User: Before we discuss individual changes, what chemical problem does this site pose?

Reply: The target is the DUF4178 domain-containing protein from Chloroflexota. Its site mixes greasy patches with charges of both signs: an arginine sits among several acidic side chains, beside exposed strand backbone. A binder has to cover the greasy parts while giving each charge a suitable partner. Our starting point is a 66-residue minibinder.

Target sequence: MFRSLFGKRKRRSDPGQAPKDDSIRSAGVDDVVVIPGFSPTFEDAYFIVESKNRLESAFGKAYELIAVDGDRRVSIEWHDGAELLIVVTEHDDALGLSEVGLDERTLSEWDDNKSIENFVEYDGRKYFYRNSYEVLYYKDDVGAGEGFWLWDFGTEDGEHGLSAVKWEGRPFEAYISVTVSPHIVRVYGK
Starting design: MVEIFRSALEGMDLSEEEIEELVAKFEDFLEKTEPTEKNFGEFFFENPEINGLYSLFYRLLKMKMK

Predicted starting complex, target first:
Amino acid sequence: MFRSLFGKRKRRSDPGQAPKDDSIRSAGVDDVVVIPGFSPTFEDAYFIVESKNRLESAFGKAYELIAVDGDRRVSIEWHDGAELLIVVTEHDDALGLSEVGLDERTLSEWDDNKSIENFVEYDGRKYFYRNSYEVLYYKDDVGAGEGFWLWDFGTEDGEHGLSAVKWEGRPFEAYISVTVSPHIVRVYGK
Amino acid sequence: MVEIFRSALEGMDLSEEEIEELVAKFEDFLEKTEPTEKNFGEFFFENPEINGLYSLFYRLLKMKMK
Repeated sequence: MFRSLFGKRKRRSDPGQAPKDDSIRSAGVDDVVVIPGFSPTFEDAYFIVESKNRLESAFGKAYELIAVDGDRRVSIEWHDGAELLIVVTEHDDALGLSEVGLDERTLSEWDDNKSIENFVEYDGRKYFYRNSYEVLYYKDDVGAGEGFWLWDFGTEDGEHGLSAVKWEGRPFEAYISVTVSPHIVRVYGK
Repeated sequence: MVEIFRSALEGMDLSEEEIEELVAKFEDFLEKTEPTEKNFGEFFFENPEINGLYSLFYRLLKMKMK
């Protein structure tokens, strides 16, 4: 049921944000994504992309880059839309639900009532419920998708996020993320 | 605000007519309601077809208001 949205309708990302042809939208495996001043222990982060994955839901499409800078492995997610939003998550340490003050019953209740007044506190920040829904994950941007259920939380200032994720047959996982301005992100080709 | 809302909608598979209808609803909301985080949330959750866009809309809004 694809309409003509796939032909000329795919828009190129705006030029001029990255050297050459490499805004985050064009980043792929073996490219380097540079985020200035990203780590408190490092000046700049230089993430070498290991994989590029697609996420789809009823509300749109996003891409995830799994990338590495030394011992540090991150998920760099960007949303495929008119305005670019980039979110970075530490990939190596999934938290359990109890570690972030959640449990399965609470998540189920919050999915039912969908109130942004629902929140958890973690490490000195309040993370307010934003929504929860199913996402299809396409490893390497090909093949059959695999579904997971997402509970999306964010801080009032919009700078940090908390995600609870449930894959079939696996325990719930929780992740902390940070929003990164697209204008400071640079991409270099392989 | 209206342009940010429109931008969030453009990532969805919506017709131009559907987008304009939703934009009109959002403009009416802005006329009658204070633009607080709570009130934005309530607007999105009263419109289930787009409620998943709340997080994207809110984060974009915060970025543009800097």

Structures and outcomes here are all computed, not measured: each effect comes from comparing the interface scores that a structure prediction model gives two designs. Whether any of them really binds is unknown.

User: Start with M63→Y, late in helix 4. Does it lose or gain affinity relative to the template?

Reply: It is predicted to lose affinity, so M63 stays. M63 packs on the target's P182. Y63 touches L85, S181 and P182 and hydrogen-bonds to S181 and H183, but the binder's L56 loses its packing on L85. Perhaps the bulky ring disturbs a good greasy contact nearby; extra contacts alone don't guarantee a better design.

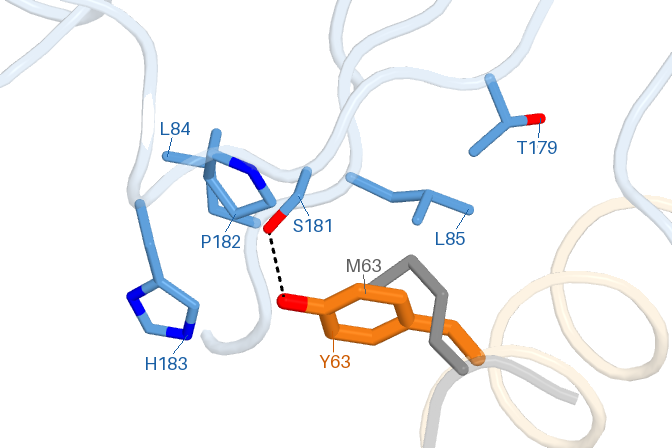
Close-up of M63→Y, with the old side chain gray, the new one orange and the target's L84, L85, T179, S181, P182 and H183 blue. Only one of the repeated predictions is pictured each time, with dashes for its possible hydrogen bonds; the text counts only contacts that most of the models share.

User: Now L53→Y, near the start of helix 4. Is that a stronger binder than the template, or a weaker one?

Reply: A much weaker one, by prediction, and L53 is kept. L53 packs on the target's F59. With Y53 the model no longer settles on a reliable placement, so there are no new contacts to read. A likely reason is that tyrosine is larger and adds a polar hydroxyl where leucine offered a compact, greasy surface.

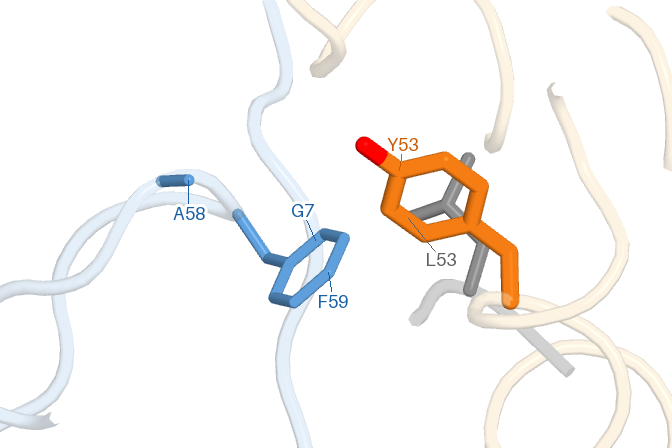
Close-up of L53→Y beside the target's G7, A58 and F59.

User: What happens to binding if we go with S55→R, also in helix 4?

Reply: It gets much weaker in the model, so the template is unchanged. S55 packs on the target's R130 and hydrogen-bonds to D152. The arginine variant has no dependable predicted pose. R55 could in principle pair with D152, but it also brings a long, positive side chain up to R130, and that repulsion may be the problem.

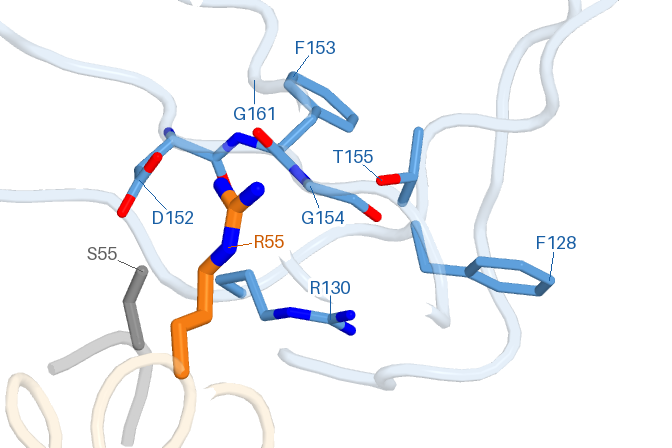
Close-up of S55→R, the variant laid onto the earlier design's pose, with the target's F128, R130, D152, F153, G154, T155 and G161.

User: Is N51→Y, at the start of helix 4, something I'd regret ordering, binding-wise?

Reply: Probably: binding is predicted to get far worse, and N51 stays. N51 holds the target's N131 twice, with a hydrogen bond from its backbone and another from its side chain. The model finds no convincing placement for Y51. Tyrosine lacks the amide and is much bigger, which plausibly costs the side-chain bond and crowds the spot.

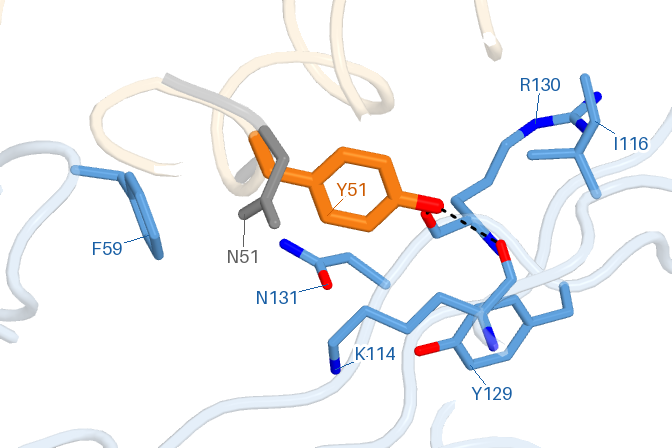
Close-up of N51→Y with the target's F59, K114, I116, Y129, R130 and N131.

User: And Y54→E, in the same helix: does it lose or gain affinity?

Reply: It loses a great deal of affinity, according to the prediction, so Y54 remains. Y54 packs on the target's I116 and R130. The glutamate variant yields no trustworthy pose. A negative charge might suit R130, but it can't replace an aromatic ring against greasy I116, which is my best guess at the cause.

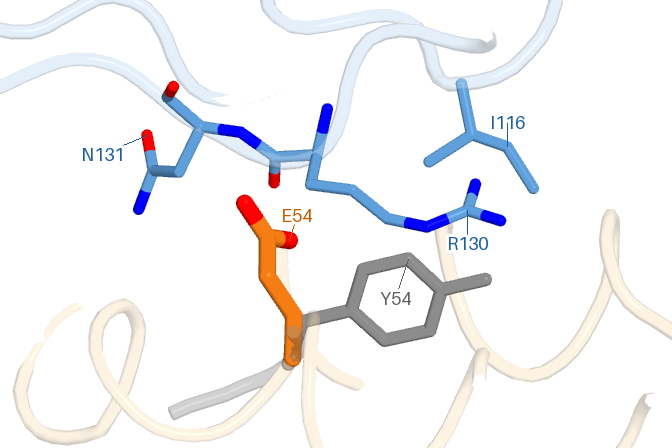
Close-up of Y54→E, the variant laid onto the earlier design's pose, with the target's I116, R130 and N131.

User: P48→W is in the loop before helix 4. Stronger binder or weaker?

Reply: Much weaker, as modelled, and P48 is retained. P48 only grazes the target's F59, so little direct contact is at stake. The model can't place the W48 variant with confidence. Swapping a small, rigid proline for the largest side chain may upset the loop or its fit, though the contacts can't confirm that.

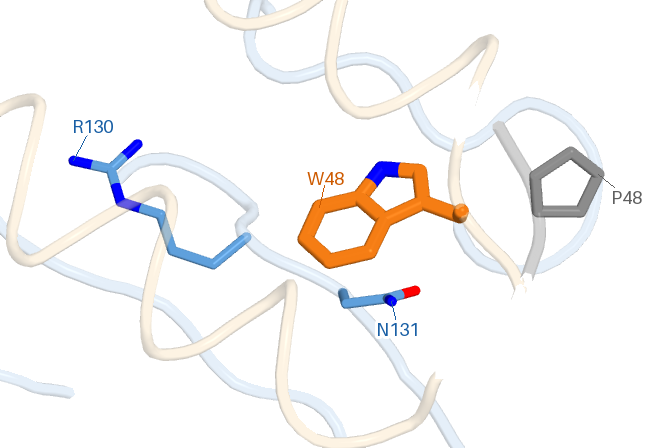
Close-up of P48→W, the variant laid onto the earlier design's pose, with the target's R130 and N131.

User: Back to position 51: what happens to binding with N51→Q, which keeps the amide?

Reply: It is expected to weaken, though the drop isn't described as large, as it was for tyrosine. N51 stays. Again there is no firm pose, so the fate of the two hydrogen bonds to the target's N131 is unclear. Glutamine has the same amide on a longer chain, which suggests that size matters here as well as polarity.

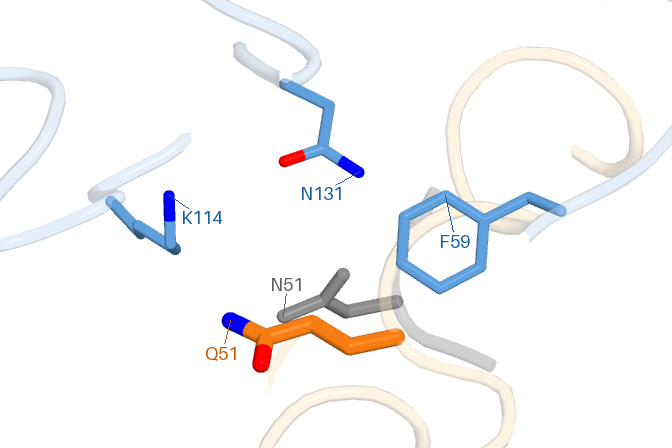
Close-up of N51→Q with the target's F59, K114 and N131.

User: Would I regret ordering Y58→R, in the middle of helix 4?

Reply: Probably; predicted binding is far worse, and Y58 is kept. Y58 packs on the target's R130 and E156, and its side chain hydrogen-bonds to the backbone of E156. The arginine variant has no reliable pose. It gives up the aromatic ring and puts a positive charge near R130, a plausible reason for the loss.

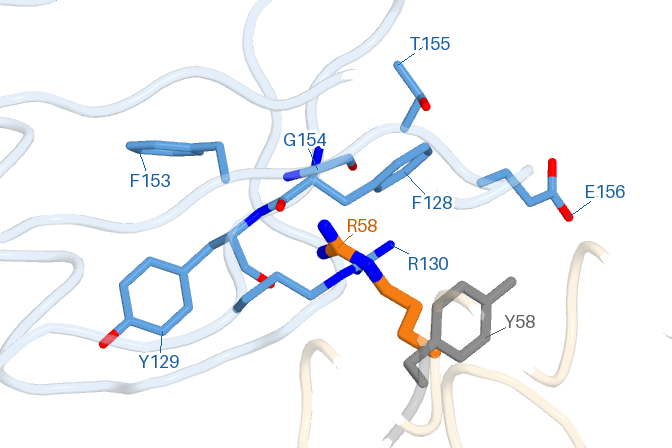
Close-up of Y58→R, the variant laid onto the earlier design's pose, with the target's F128, Y129, R130, F153, G154, T155 and E156.

User: Let's return to position 55 with S55→N. Does it gain or lose affinity?

Reply: It gains a lot of affinity, by prediction, and N55 joins the template. S55 packed on the target's R130 and hydrogen-bonded to D152; N55 packs on both and hydrogen-bonds to R130. Nearby, the binder's K38 now packs on I116, while R59 loses its salt bridge with D152. Asparagine probably helps by being polar, uncharged and a little larger than serine, so it reaches more of this charged pair.

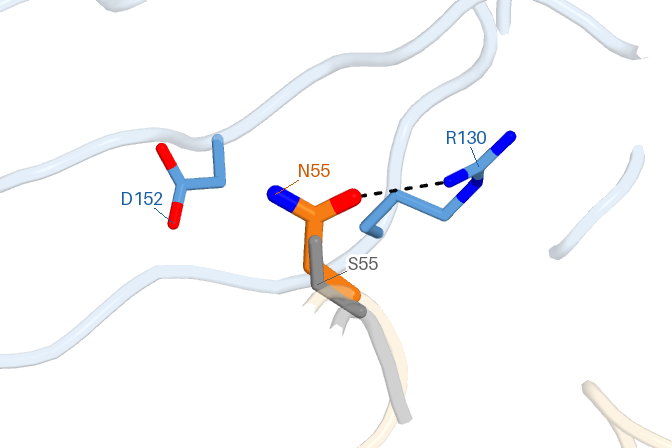
Close-up of S55→N between the target's R130 and D152.

User: On that new template, take E10→D in helix 1. Stronger or weaker?

Reply: Neither; the design is predicted to bind about equally well, so E10 stays. E10 hardly meets the target's A82. D10 packs on G81 and hydrogen-bonds to the backbone of A82, and the binder's S7 gains a bond to that backbone too. The contacts don't explain why these additions bring no benefit.

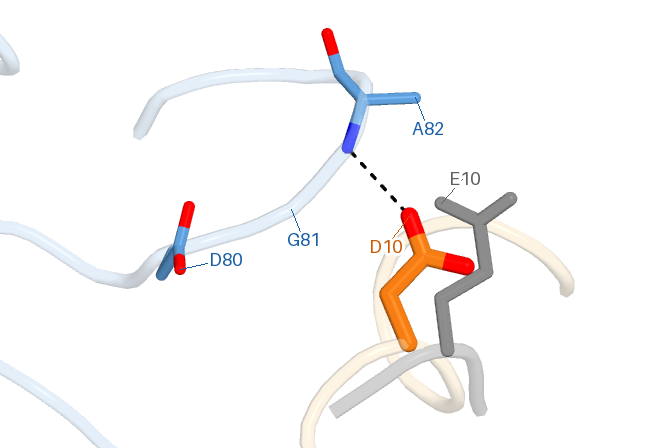
Close-up of E10→D with the target's D80, G81 and A82.

User: What happens to binding if L53 becomes histidine, L53→H?

Reply: It becomes much weaker in the prediction, and L53 is kept. Leucine's packing on the target's F59 is at stake, and the variant has no confident placement to compare. Histidine is a ring like tyrosine, but a smaller one. Both carry polar groups that leucine lacks, so a purely greasy side chain seems to be what suits F59.

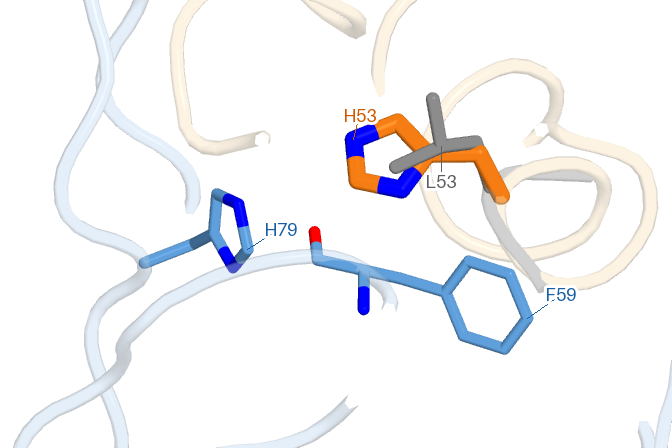
Close-up of L53→H with the target's F59 and H79.

User: Is N55→D, a change of nearly the same size, one I'd regret?

Reply: Probably; binding is modelled as far worse, and N55 stays. D55 gains a salt bridge with the target's R130, yet it also sits close to D152, another negative charge. The binder's R59 loses its hydrogen bond to S177. Repulsion from D152 likely outweighs the attraction to R130, which would explain why the neutral amide does better.

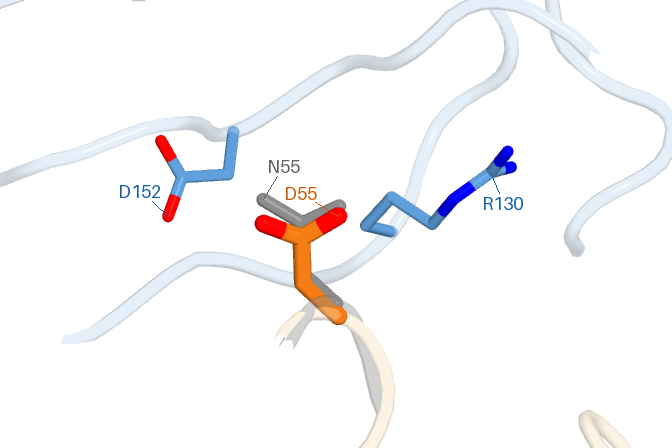
Close-up of N55→D with the target's R130 and D152.

User: Does Y58→Q, which is polar but uncharged, lose or gain affinity?

Reply: It is predicted to lose much of it, so Y58 remains. Q58 still hydrogen-bonds to the backbone of the target's E156 and adds T155, but the ring's packing on R130 and E156 is gone. The binder's E37 and N55 also lose their polar contacts with R130. Since arginine failed here as well, the missing ring is the likeliest common cause.

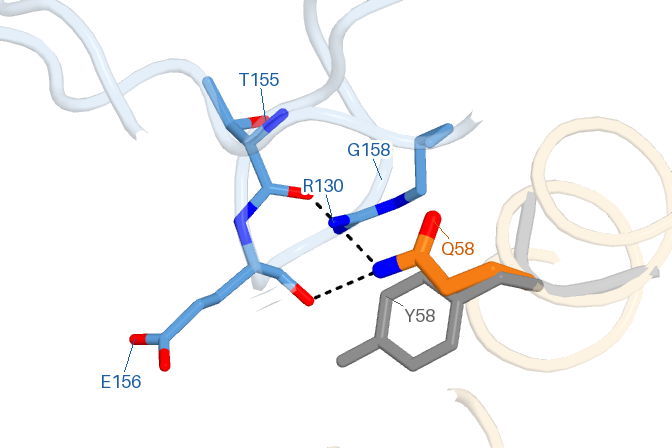
Close-up of Y58→Q with the target's R130, T155, E156 and G158.

User: E37→R reverses a charge in helix 3. Stronger binder than the template, or weaker?

Reply: Stronger, by prediction, and R37 joins the template. E37 had a salt bridge with the target's R130 but lay close to E156, a like charge. R37 instead makes salt bridges with E117 and E156, hydrogen-bonds to the backbone of I116 and packs on F128. Turning a repulsion into an attraction is a reasonable explanation.

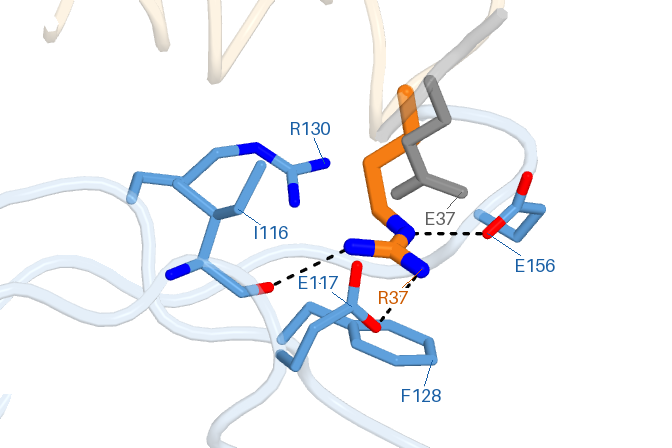
Close-up of E37→R with the target's I116, E117, F128, R130 and E156.

User: What happens to binding if that arginine is replaced by a greasy residue, R37→V?

Reply: It gets far weaker in the model, so R37 stays. V37 only brushes the target's I116, R130 and E156, and both salt bridges and the hydrogen bond disappear. The binder's N55 also loses its bond to D152. A short, uncharged side chain presumably can't serve the acidic residues here.

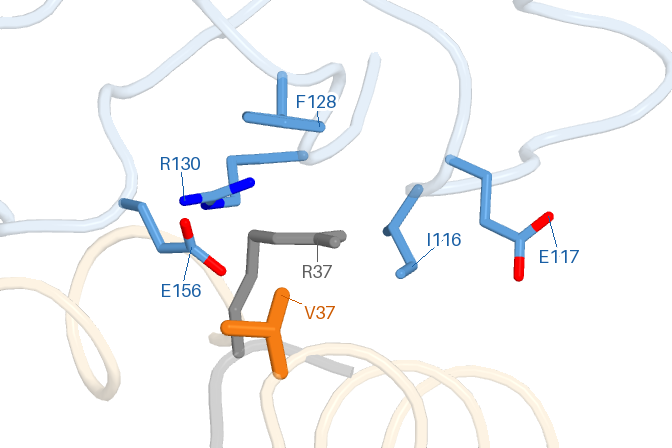
Close-up of R37→V with the target's I116, E117, F128, R130 and E156.

User: Last position for now: A8→V in helix 1. Would I regret it?

Reply: No; it is predicted to improve binding, and V8 joins the template. Neither A8 nor V8 steadily touches the target. Elsewhere, the binder's S7 packs on E83, K38 packs on I116 and R59 hydrogen-bonds to S177, while I4 and M63 lose contacts with E83 and L85. These mixed shifts don't clearly explain the gain.

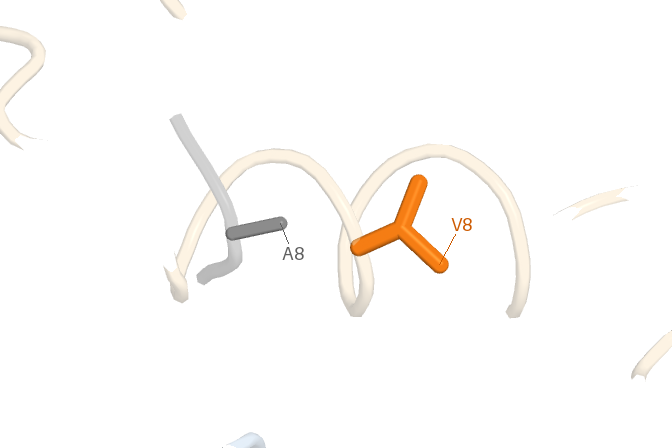
Close-up of A8→V, where no target residue is near enough to be drawn.

User: So where does the template end up?

Reply: The best design carries S55→N + E37→R + A8→V, and it is predicted to bind far better than the starting one.

Final design: MVEIFRSVLEGMDLSEEEIEELVAKFEDFLEKTEPTRKNFGEFFFENPEINGLYNLFYRLLKMKMK

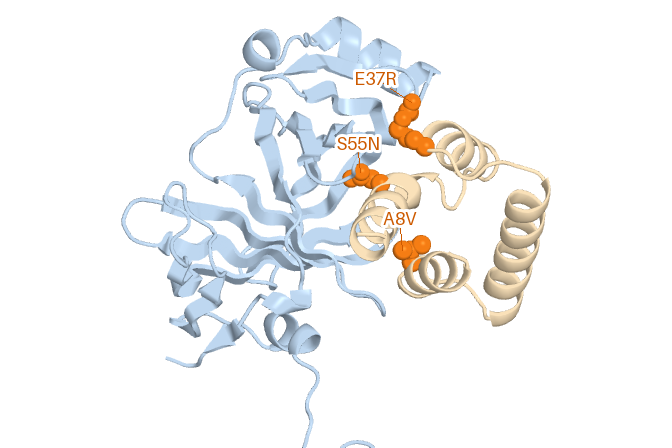
The whole final complex, target pale blue and binder pale orange, with the side chains that differ from the start as orange spheres.

User: What does this target want from a binder?

Reply: The predictions favor a helix 4 that lays greasy and aromatic side chains on the target and places polar ones precisely. At 53, they favor leucine against F59, over tyrosine or histidine. At 54 and 58, they favor tyrosines beside R130: glutamate fails at 54, and both arginine and glutamine fail at 58. At 51, asparagine suits N131 better than the longer glutamine or the bulky tyrosine.

Position 55 faces R130 and D152 together, so a neutral, polar side chain is favored: asparagine beats serine, while either charge does badly. At 37, near E117 and E156, a long, positive side chain is favored over glutamate or valine.

Avoid tryptophan at 48, and don't expect added contacts to pay by themselves, as tyrosine at 63 and aspartate at 10 show. Valine at 8 is favored, for reasons the contacts leave open. The binder's K64 and K66 also pair with the target's E83 and E159 in the final model, but no change tests them, so their importance remains a guess.